# Minibinder changes against a Vibrio BON domain-containing protein

Target: MSEQSFLCTYSVKTRDKSTYEEERQAQANADNIRRDIRNVDGWETIDGIETTITGSLYLSGTITQKRAVAKDTIKSKMREIVDEYDAYCDVDIECAFMVDGLGEIITFSI

Starting binder: MRDDDDDDDDDDDDDDDDLAAQGSAFVDHILANFLGEDDEDLARELRAQAAEALKGAKNHTEVKTIILKVIRELARALRES

In silico complex, binder last:
């Protein structure tokens, strides 16, 4: 198992809503999700650029295995945050990240 | 009813020859994720600075170092505006 740093950029965008109240709720959920992402234990923003996160992963195995676990770890954390607000119908999250030593960027959507 | 949108589009391992392209794509993501349409001149300038610096990158560690410098320059420019 090795400690490997990652650099991640993400967006949280609200989905279209039919009513003003639903739109307000989706925006509030997006704001709460952004706040919770930048407050994940061990994750840090860089100089106030709140959509860019650094952190550490503890990985083992082949590069292919490490890439898969890294993706699952980051994606699962963001899914957990969305679940806390019941916000799957409210937001779309797009993410791109790179992990030291693991080659090309990795992307996912929620 | 949960959408498990698991995009399995991982690239193969022969892309080390395209380090500048990878770095530029990541910078594009950072700028698109943080800046709006009113910041197009700043985004264009930072993208150009990143592309020039990335020409010399020899590995992903150098690519990351260059990306971090672009992020810090972005933060500095926004403080001054």
């Amino acid at each position: 198992m090795s400690e490997q740093s990652f650099l991640c950029t993400y967006s949280v965008k609200t989905r279209d809503k039919s009513t003003y109240e639903e739109e307000r709720q989706a925006q509030a959920n997006a704001d709460n999700i952004r706040r919770d992402i930048r407050n994940v234990d061990g994750w840090e923003t860089i100089d106030g650029i709140e959509t860019t996160i650094t952190g550490s992963l503890y990985l083992s195995g082949t590069i292919t295995q490490k890439r898969a676990v890294a993706k699952d770890t980051i994606k699962s954390k963001m899914r957990e945050i969305v679940d806390e607000y019941d916000a799957y119908c409210d937001v779309d999250i797009e993410c791109a990240f790179m992990v030291d030593g693991l080659g090309e960027i990795i992307t996912f959507s929620i | 009813m949960r959408d498990d949108d698991d995009d399995d589009d991982d690239d193969d391992d022969d892309d080390d020859d395209d380090l500048a392209a990878q770095g530029s794509a990541f910078v594009d993501h950072i700028l698109a994720n943080f800046l709006g349409e009113d910041d197009e001149d700043l985004a264009r300038e930072l993208r150009a600075q990143a592309a020039e610096a990335l020409k010399g990158a020899k590995n992903h560690t150098e690519v990351k170092t260059i990306i971090l410098k672009v992020i810090r320059e972005l933060a500095r420019a926004l403080r001054e505006s």

All structures and binding effects described here come from computer prediction, not from laboratory measurement.

## p.Asp3Trp + p.Phe26Ala

The binder's loop residue Asp3 has no steady contact, while Phe26 in helix 1 lies against the target's Leu7, Cys8, Thr9, Ala96, Phe97, Met98 and Ile105. Is this mutant an upgrade over the parent sequence, the best design so far?

Prediction: No, it is a large downgrade, with no reliable placement on the target. Alanine probably leaves this largely hydrophobic patch uncovered.

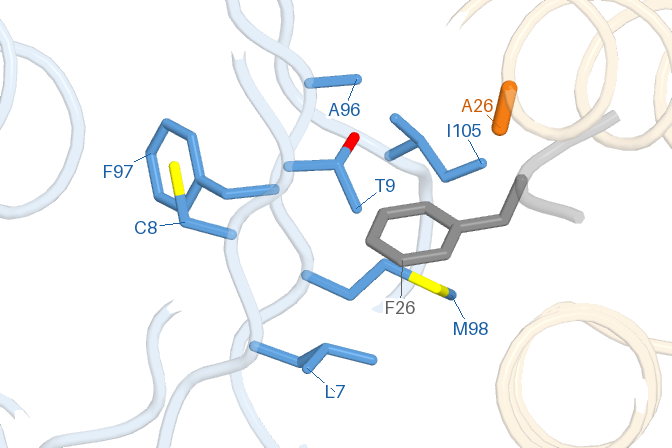
p.Phe26Ala near target Leu7, Phe97 and Met98, with the old side chain gray, the new one orange and target residues blue. These views use one predicted model apiece and draw its polar contacts as dashes; the discussion ignores those that don't recur across predictions.

## p.Phe26Met + p.His60Leu

Phe26 changes along with His60, which touches the target's Gly103 from helix 3. Does this disrupt association?

Prediction: Yes, severely, and no convincing complex forms. Flexible methionine may be a poor substitute for a flat ring, though Leu60 could contribute.

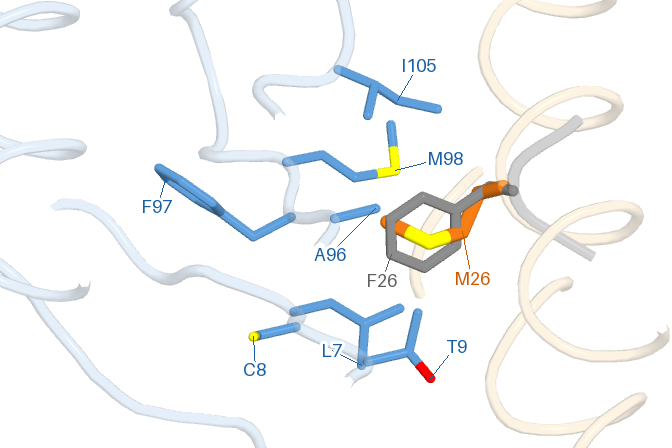
p.Phe26Met near target Leu7, Ala96 and Met98.

## p.Phe26Glu + p.Ile67Thr

The binder's Phe26 and Ile67 both rest on the target's Leu7. Does this mutant bind less or more avidly?

Prediction: Far less avidly, with its position uncertain. Burying a charge and a hydroxyl against hydrophobic side chains is probably costly.

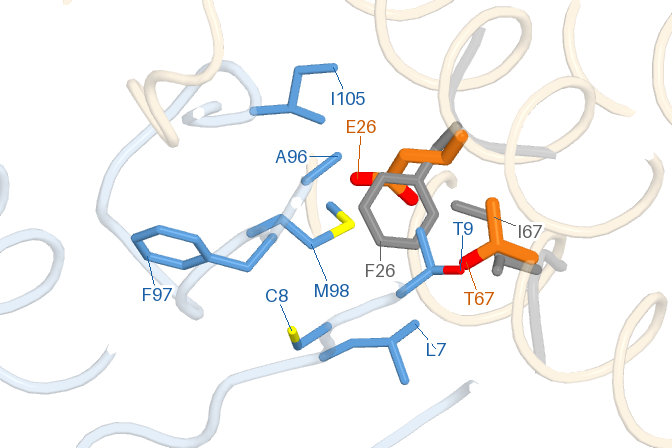
p.Phe26Glu + p.Ile67Thr, overlaid on the parent's pose, near target Leu7 and Met98.

## p.Phe26Gln + p.Lys64Glu

Like Phe26, the binder's Lys64 touches target Leu7. It also hydrogen-bonds to Ser5 and forms a salt bridge with Asp100. Does the mutant bind less well?

Prediction: Yes, much less well, and it finds no dependable pose. Glutamine is polar, and glutamate may repel Asp100.

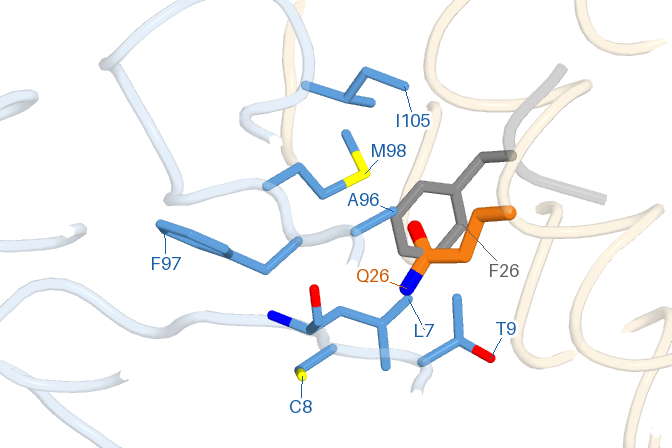
p.Phe26Gln, overlaid on the parent's pose, near target Leu7 and Phe97.

## p.Asp5Ser + p.Ile71Arg

The binder's Asp5 has no lasting contact, while Ile71 in helix 3 meets target Leu7, Ile46 and Ile49. Does binding go down?

Prediction: Yes, it goes down. Ser5 stays free, and Arg71 keeps Ile49 and hydrogen-bonds to target Thr51. The binder shifts, and its Asn33 loses target Thr9, Tyr10 and Ser11. Arginine may suit this greasy site poorly.

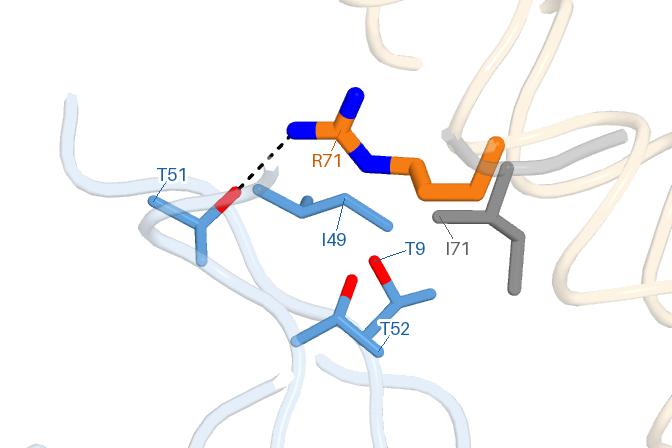
p.Ile71Arg near target Ile49 and Thr51, with the old binder overlaid on the new pose.

## p.Ile30Tyr + p.Asn33Leu

In helix 1, Ile30 touches target Thr9, while Asn33 hydrogen-bonds to it and meets Tyr10 and Ser11. Should we worry about binding?

Prediction: Yes, it worsens. The binder shifts, with Tyr30 still on Thr9 and Leu33 against target Ser11 and Glu94. Leucine's side chain cannot hydrogen-bond, which may matter here.

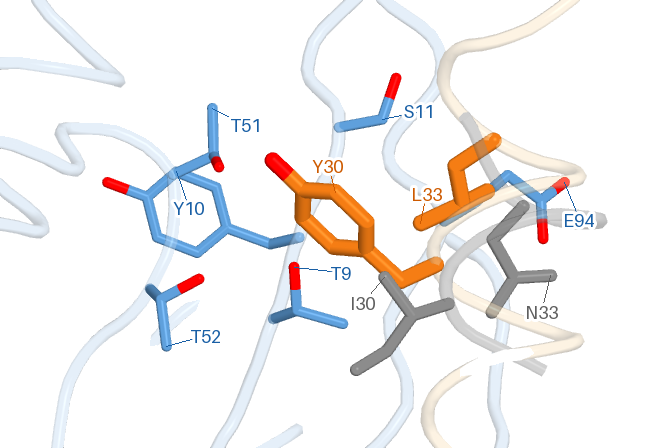
p.Ile30Tyr + p.Asn33Leu near target Thr9, Ser11 and Glu94, with the old binder overlaid on the new pose.

## p.Asp5Glu + p.Asp6Trp + p.Asn33Trp + p.Leu68Trp

The binder's two aspartates hold no steady contacts, Asn33 bonds to target Thr9, and Leu68 touches target Leu7. Is this an upgrade?

Prediction: No, it is a steep downgrade, without a credible pose. Tryptophan may crowd either interface site.

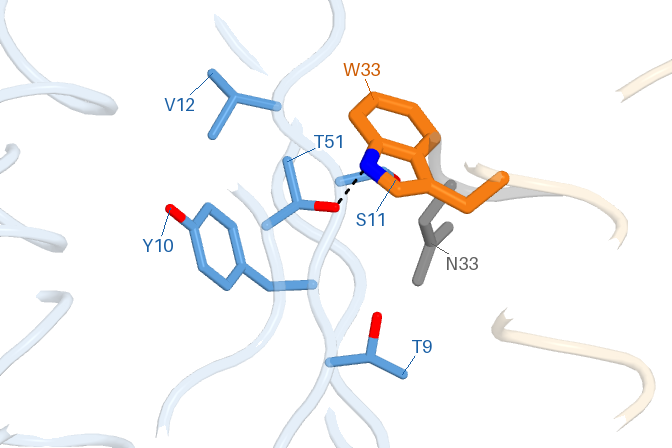
p.Asn33Trp near target Thr9, Tyr10 and Ser11.

## p.Asp5Glu + p.Asp9Leu

Neither of these binder loop residues engages the target steadily. Does changing them disrupt association?

Prediction: No, it is essentially unaffected. Glu5 grazes target Ser109 and Leu9 stays free, so these positions seem to contribute little. The starting binder remains the parent sequence.

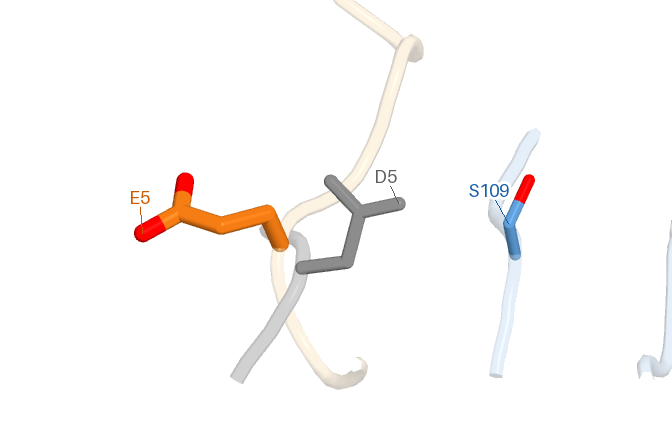
p.Asp5Glu near target Ser109.

## p.Gln22Ile + p.His60Leu + p.Val70Met + p.Leu78Lys

The binder's Gln22 and His60 touch target Glu104 and Gly103, respectively, while Val70 and Leu78 lack steady contacts. Is binding less or more avid?

Prediction: Far less avid, with no trustworthy placement. Losing polar groups beside this target loop may hurt, but no single change can be blamed.

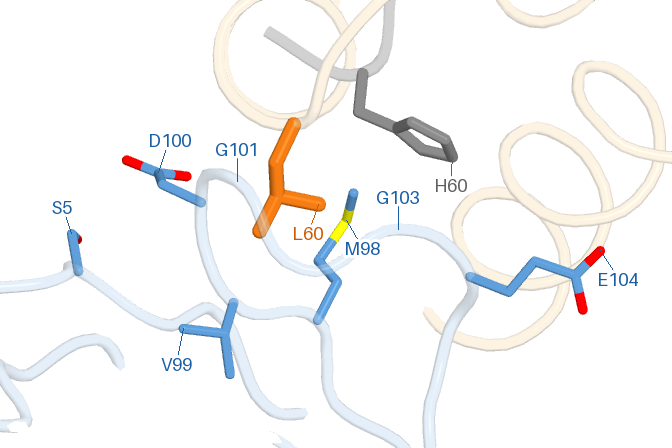
p.His60Leu, overlaid on the parent's pose, near target Asp100, Gly103 and Glu104.

## p.Phe34Ala + p.Lys64Phe

The binder's Phe34 touches target Ile49, and Lys64 engages target Ser5, Leu7 and Asp100. Does this mutant bind less well?

Prediction: No, it binds better and becomes the parent sequence. Ala34 only brushes target Ile49 and Thr51, but Phe64 spreads over Ser5, Phe6, Leu7, Met98, Val99 and Asp100. The binder's Thr61 now hydrogen-bonds to Asp100, and its Val63 reaches Met98. Broader packing plausibly outweighs the lost salt bridge, although neither change is tested alone.

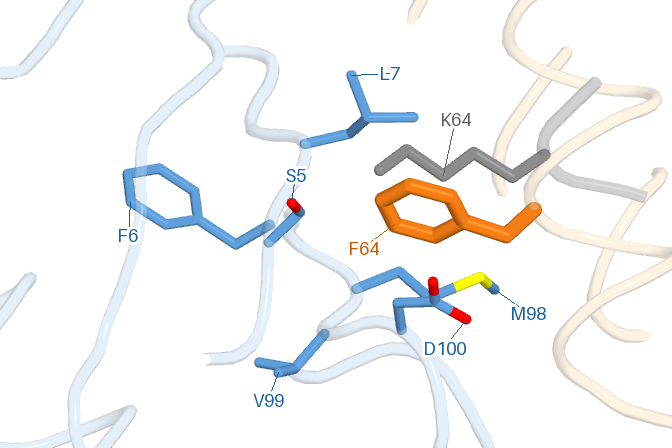
p.Lys64Phe near target Ser5, Leu7, Met98 and Asp100.

## p.Ile30Glu + p.Asn33Tyr + p.Leu68Tyr + p.Arg79Tyr

The binder's Ile30 touches target Thr9, Asn33 bonds to Thr9 and the Tyr10 backbone, Leu68 meets Leu7, and Arg79 grazes Asp47. Does binding drop?

Prediction: No, it stays about level, and the parent sequence is kept. Glu30, Tyr68 and Tyr79 hydrogen-bond to target Thr52, Thr54 and the Gly48 backbone, respectively. Tyr33 packs without asparagine's bonds, and Phe26 loses target Ala96 and Phe97. Gains and losses may cancel.

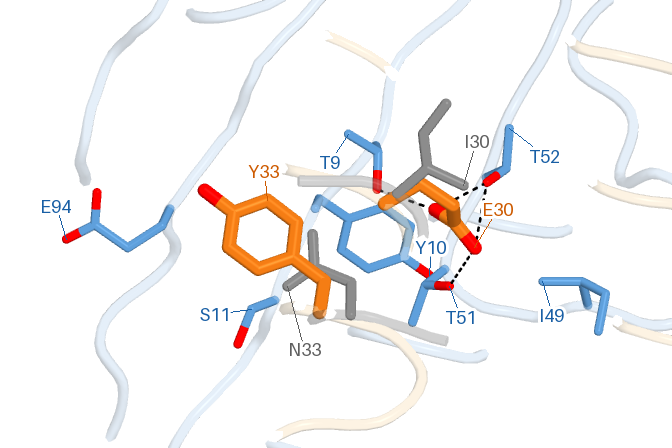
p.Ile30Glu + p.Asn33Tyr near target Thr9, Thr52 and Glu94.

## p.Ala25Ser + p.Phe26Tyr + p.Asn33Lys + p.Phe64Leu

The binder's Ala25 grazes target Ile105, Asn33 bonds to Thr9 and Tyr10, and both phenylalanines cover Leu7 and Met98. Could this wreck binding?

Prediction: Yes, it worsens sharply, leaving no reliable pose. An added hydroxyl at 26, lost bonds at 33 or reduced packing at 64 could each contribute.

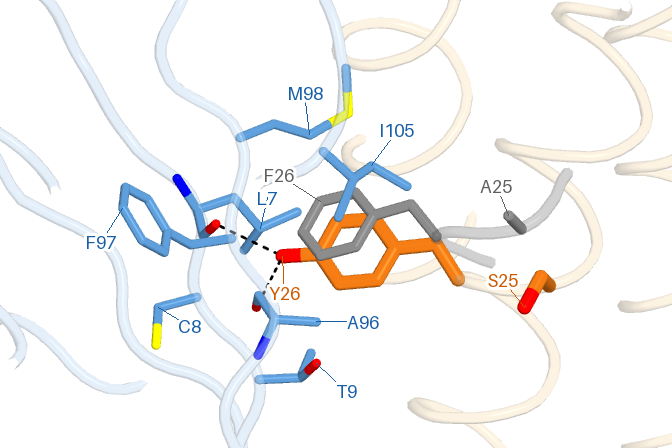
p.Ala25Ser + p.Phe26Tyr near target Ala96, Met98 and Ile105.

## p.Leu74Asn + p.Ala75Lys

Both helix 3 residues touch target Ile49, and Ala75 also meets Asp47. Is this an upgrade?

Prediction: No, it is a downgrade. Asn74 loses steady contact, and Lys75 keeps only Asp47, without a salt bridge. The binder's Leu78 reaches Ile49 instead, but apparently cannot make up for the lost nonpolar packing.

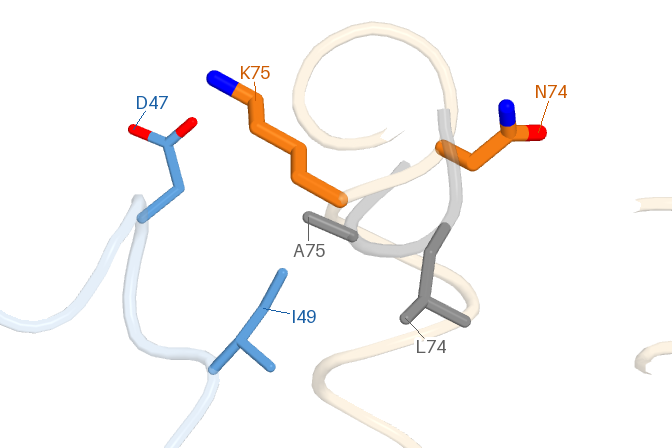
p.Leu74Asn + p.Ala75Lys near target Asp47 and Ile49.

## p.Gln22Val + p.Ile30Leu

The binder's Gln22 touches target Glu104 and hydrogen-bonds to the Ile105 backbone, while Ile30 rests on Thr9. Is association disrupted?

Prediction: Yes, it weakens. Val22 touches target Gly103 and Glu104, and Leu30 trades Thr9 for Thr52. Valine's inability to keep the hydrogen bond is one likely cost.

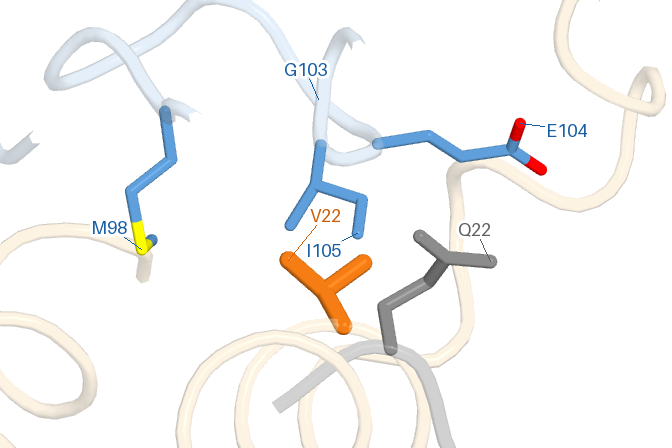
p.Gln22Val near target Gly103, Glu104 and Ile105.

## p.Gln22Val + p.Phe26Leu

The binder's Gln22 bonds to target Ile105, and Phe26 spans the patch from Leu7 to Ile105. Is binding less or more avid?

Prediction: Less avid. Val22 keeps only target Glu104. Leu26 holds Ala96, Met98 and Ile105 but loses Leu7, Thr9 and Phe97, suggesting that it is too small to bridge the strands.

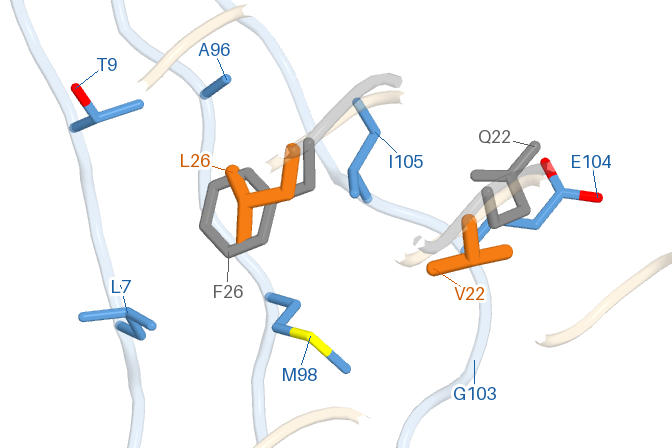
p.Gln22Val + p.Phe26Leu near target Ala96, Met98 and Glu104.

## p.Phe26Lys + p.Arg72Glu

The binder's Phe26 covers that same patch, while Arg72 just brushes target Ile46 and Asp47. Does the mutant bind less well?

Prediction: Yes, far less well, with no settled pose. Burying lysine's charge is probably costly, and Glu72 may repel Asp47.

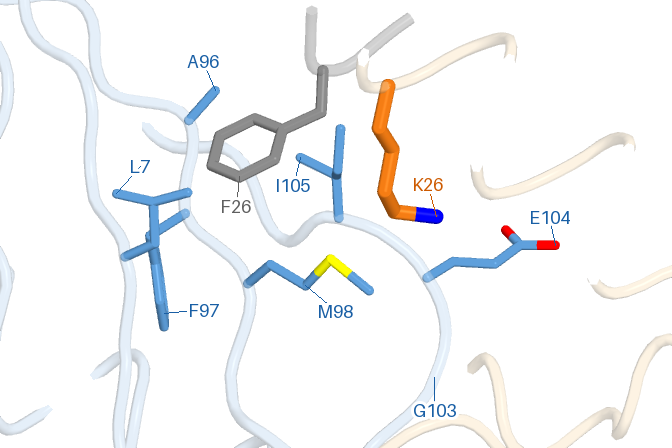
p.Phe26Lys near target Leu7, Met98 and Ile105.

## p.Ala25Leu + p.Asn33Leu

The binder's Ala25 lightly touches target Ile105, and Asn33 hydrogen-bonds to Thr9 and Tyr10. Does binding go down?

Prediction: Yes, steeply. Leu25 packs against Ile105, while Leu33 touches target Thr9, Tyr10 and Thr51 without hydrogen bonds. Losing those bonds may hurt, but the Tyr33 mutant holds level without them, so the contacts do not fully explain the fall.

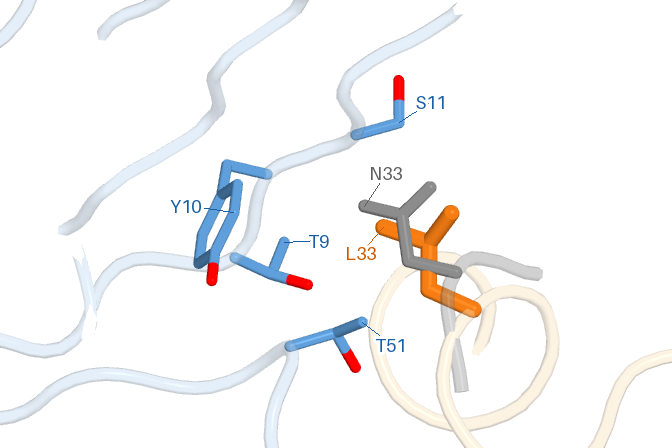
p.Asn33Leu near target Thr9, Tyr10 and Thr51.

## p.Asp14Lys + p.Ala25Trp + p.His60Thr + p.Ile67Val

The binder's Asp14 has no steady contact, Ala25 grazes target Ile105, His60 touches Gly103, and Ile67 meets Met98. Should we fear for binding?

Prediction: No, it improves, and all four changes are kept. Trp25 covers target Ala96, Ile105 and Thr107, Thr60 adds Met98, and Val67 moves to Leu7. Lys14 stays free. Wider coverage of the target's strands probably helps, though the credit cannot be divided.

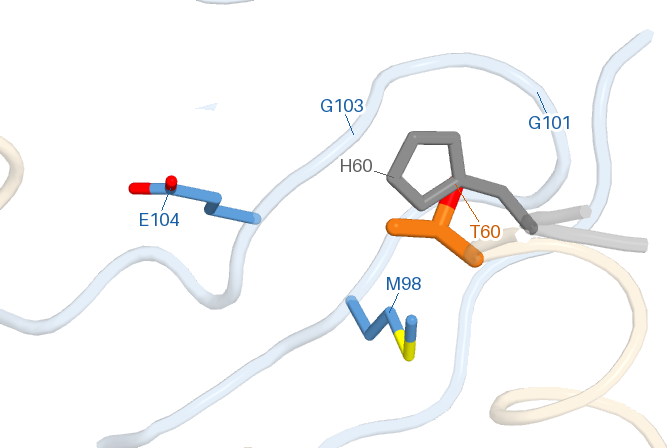
p.His60Thr near target Met98 and Gly103.

## What this target wants

The best design overall carries p.Asp14Lys + p.Ala25Trp + p.Phe34Ala + p.His60Thr + p.Lys64Phe + p.Ile67Val and is predicted to bind better than the start, with a confidently modelled interface.

Final binder: MRDDDDDDDDDDDKDDDDLAAQGSWFVDHILANALGEDDEDLARELRAQAAEALKGAKNTTEVFTIVLKVIRELARALRES

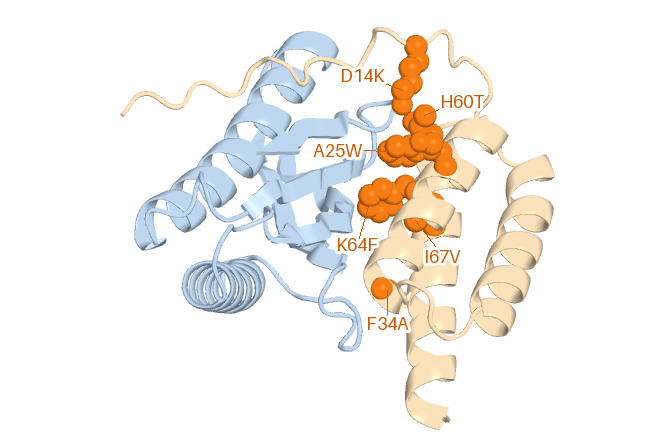
The final complex, with the target pale blue, the binder pale orange and side chains that differ from the start as orange spheres.

The predictions favor a hydrophobic center over the target's Leu7, Ala96, Met98 and Ile105. Keep the binder's Phe26: every mutant replacing it fares worse, although each carries other changes too. The aromatic rings of Phe64 and Trp25 extend this coverage. Along helix 3, nonpolar Val63, Val67, Leu68, Ile71, Leu74 and Ala75 cover the target from Met98 and Leu7 to Ile46 and Ile49.

At the edges, the predictions favor polar binder residues: Gln22 for target Glu104 and the Ile105 backbone, Asn33 for Thr9 and the Tyr10 backbone, and Thr61 for Asp100. They argue against leucine at binder positions 33 and 60, aliphatic side chains at 22, and charged or polar ones at 26, 71, 74 and 75. Changes confined to the binder's acidic loop appear to offer little.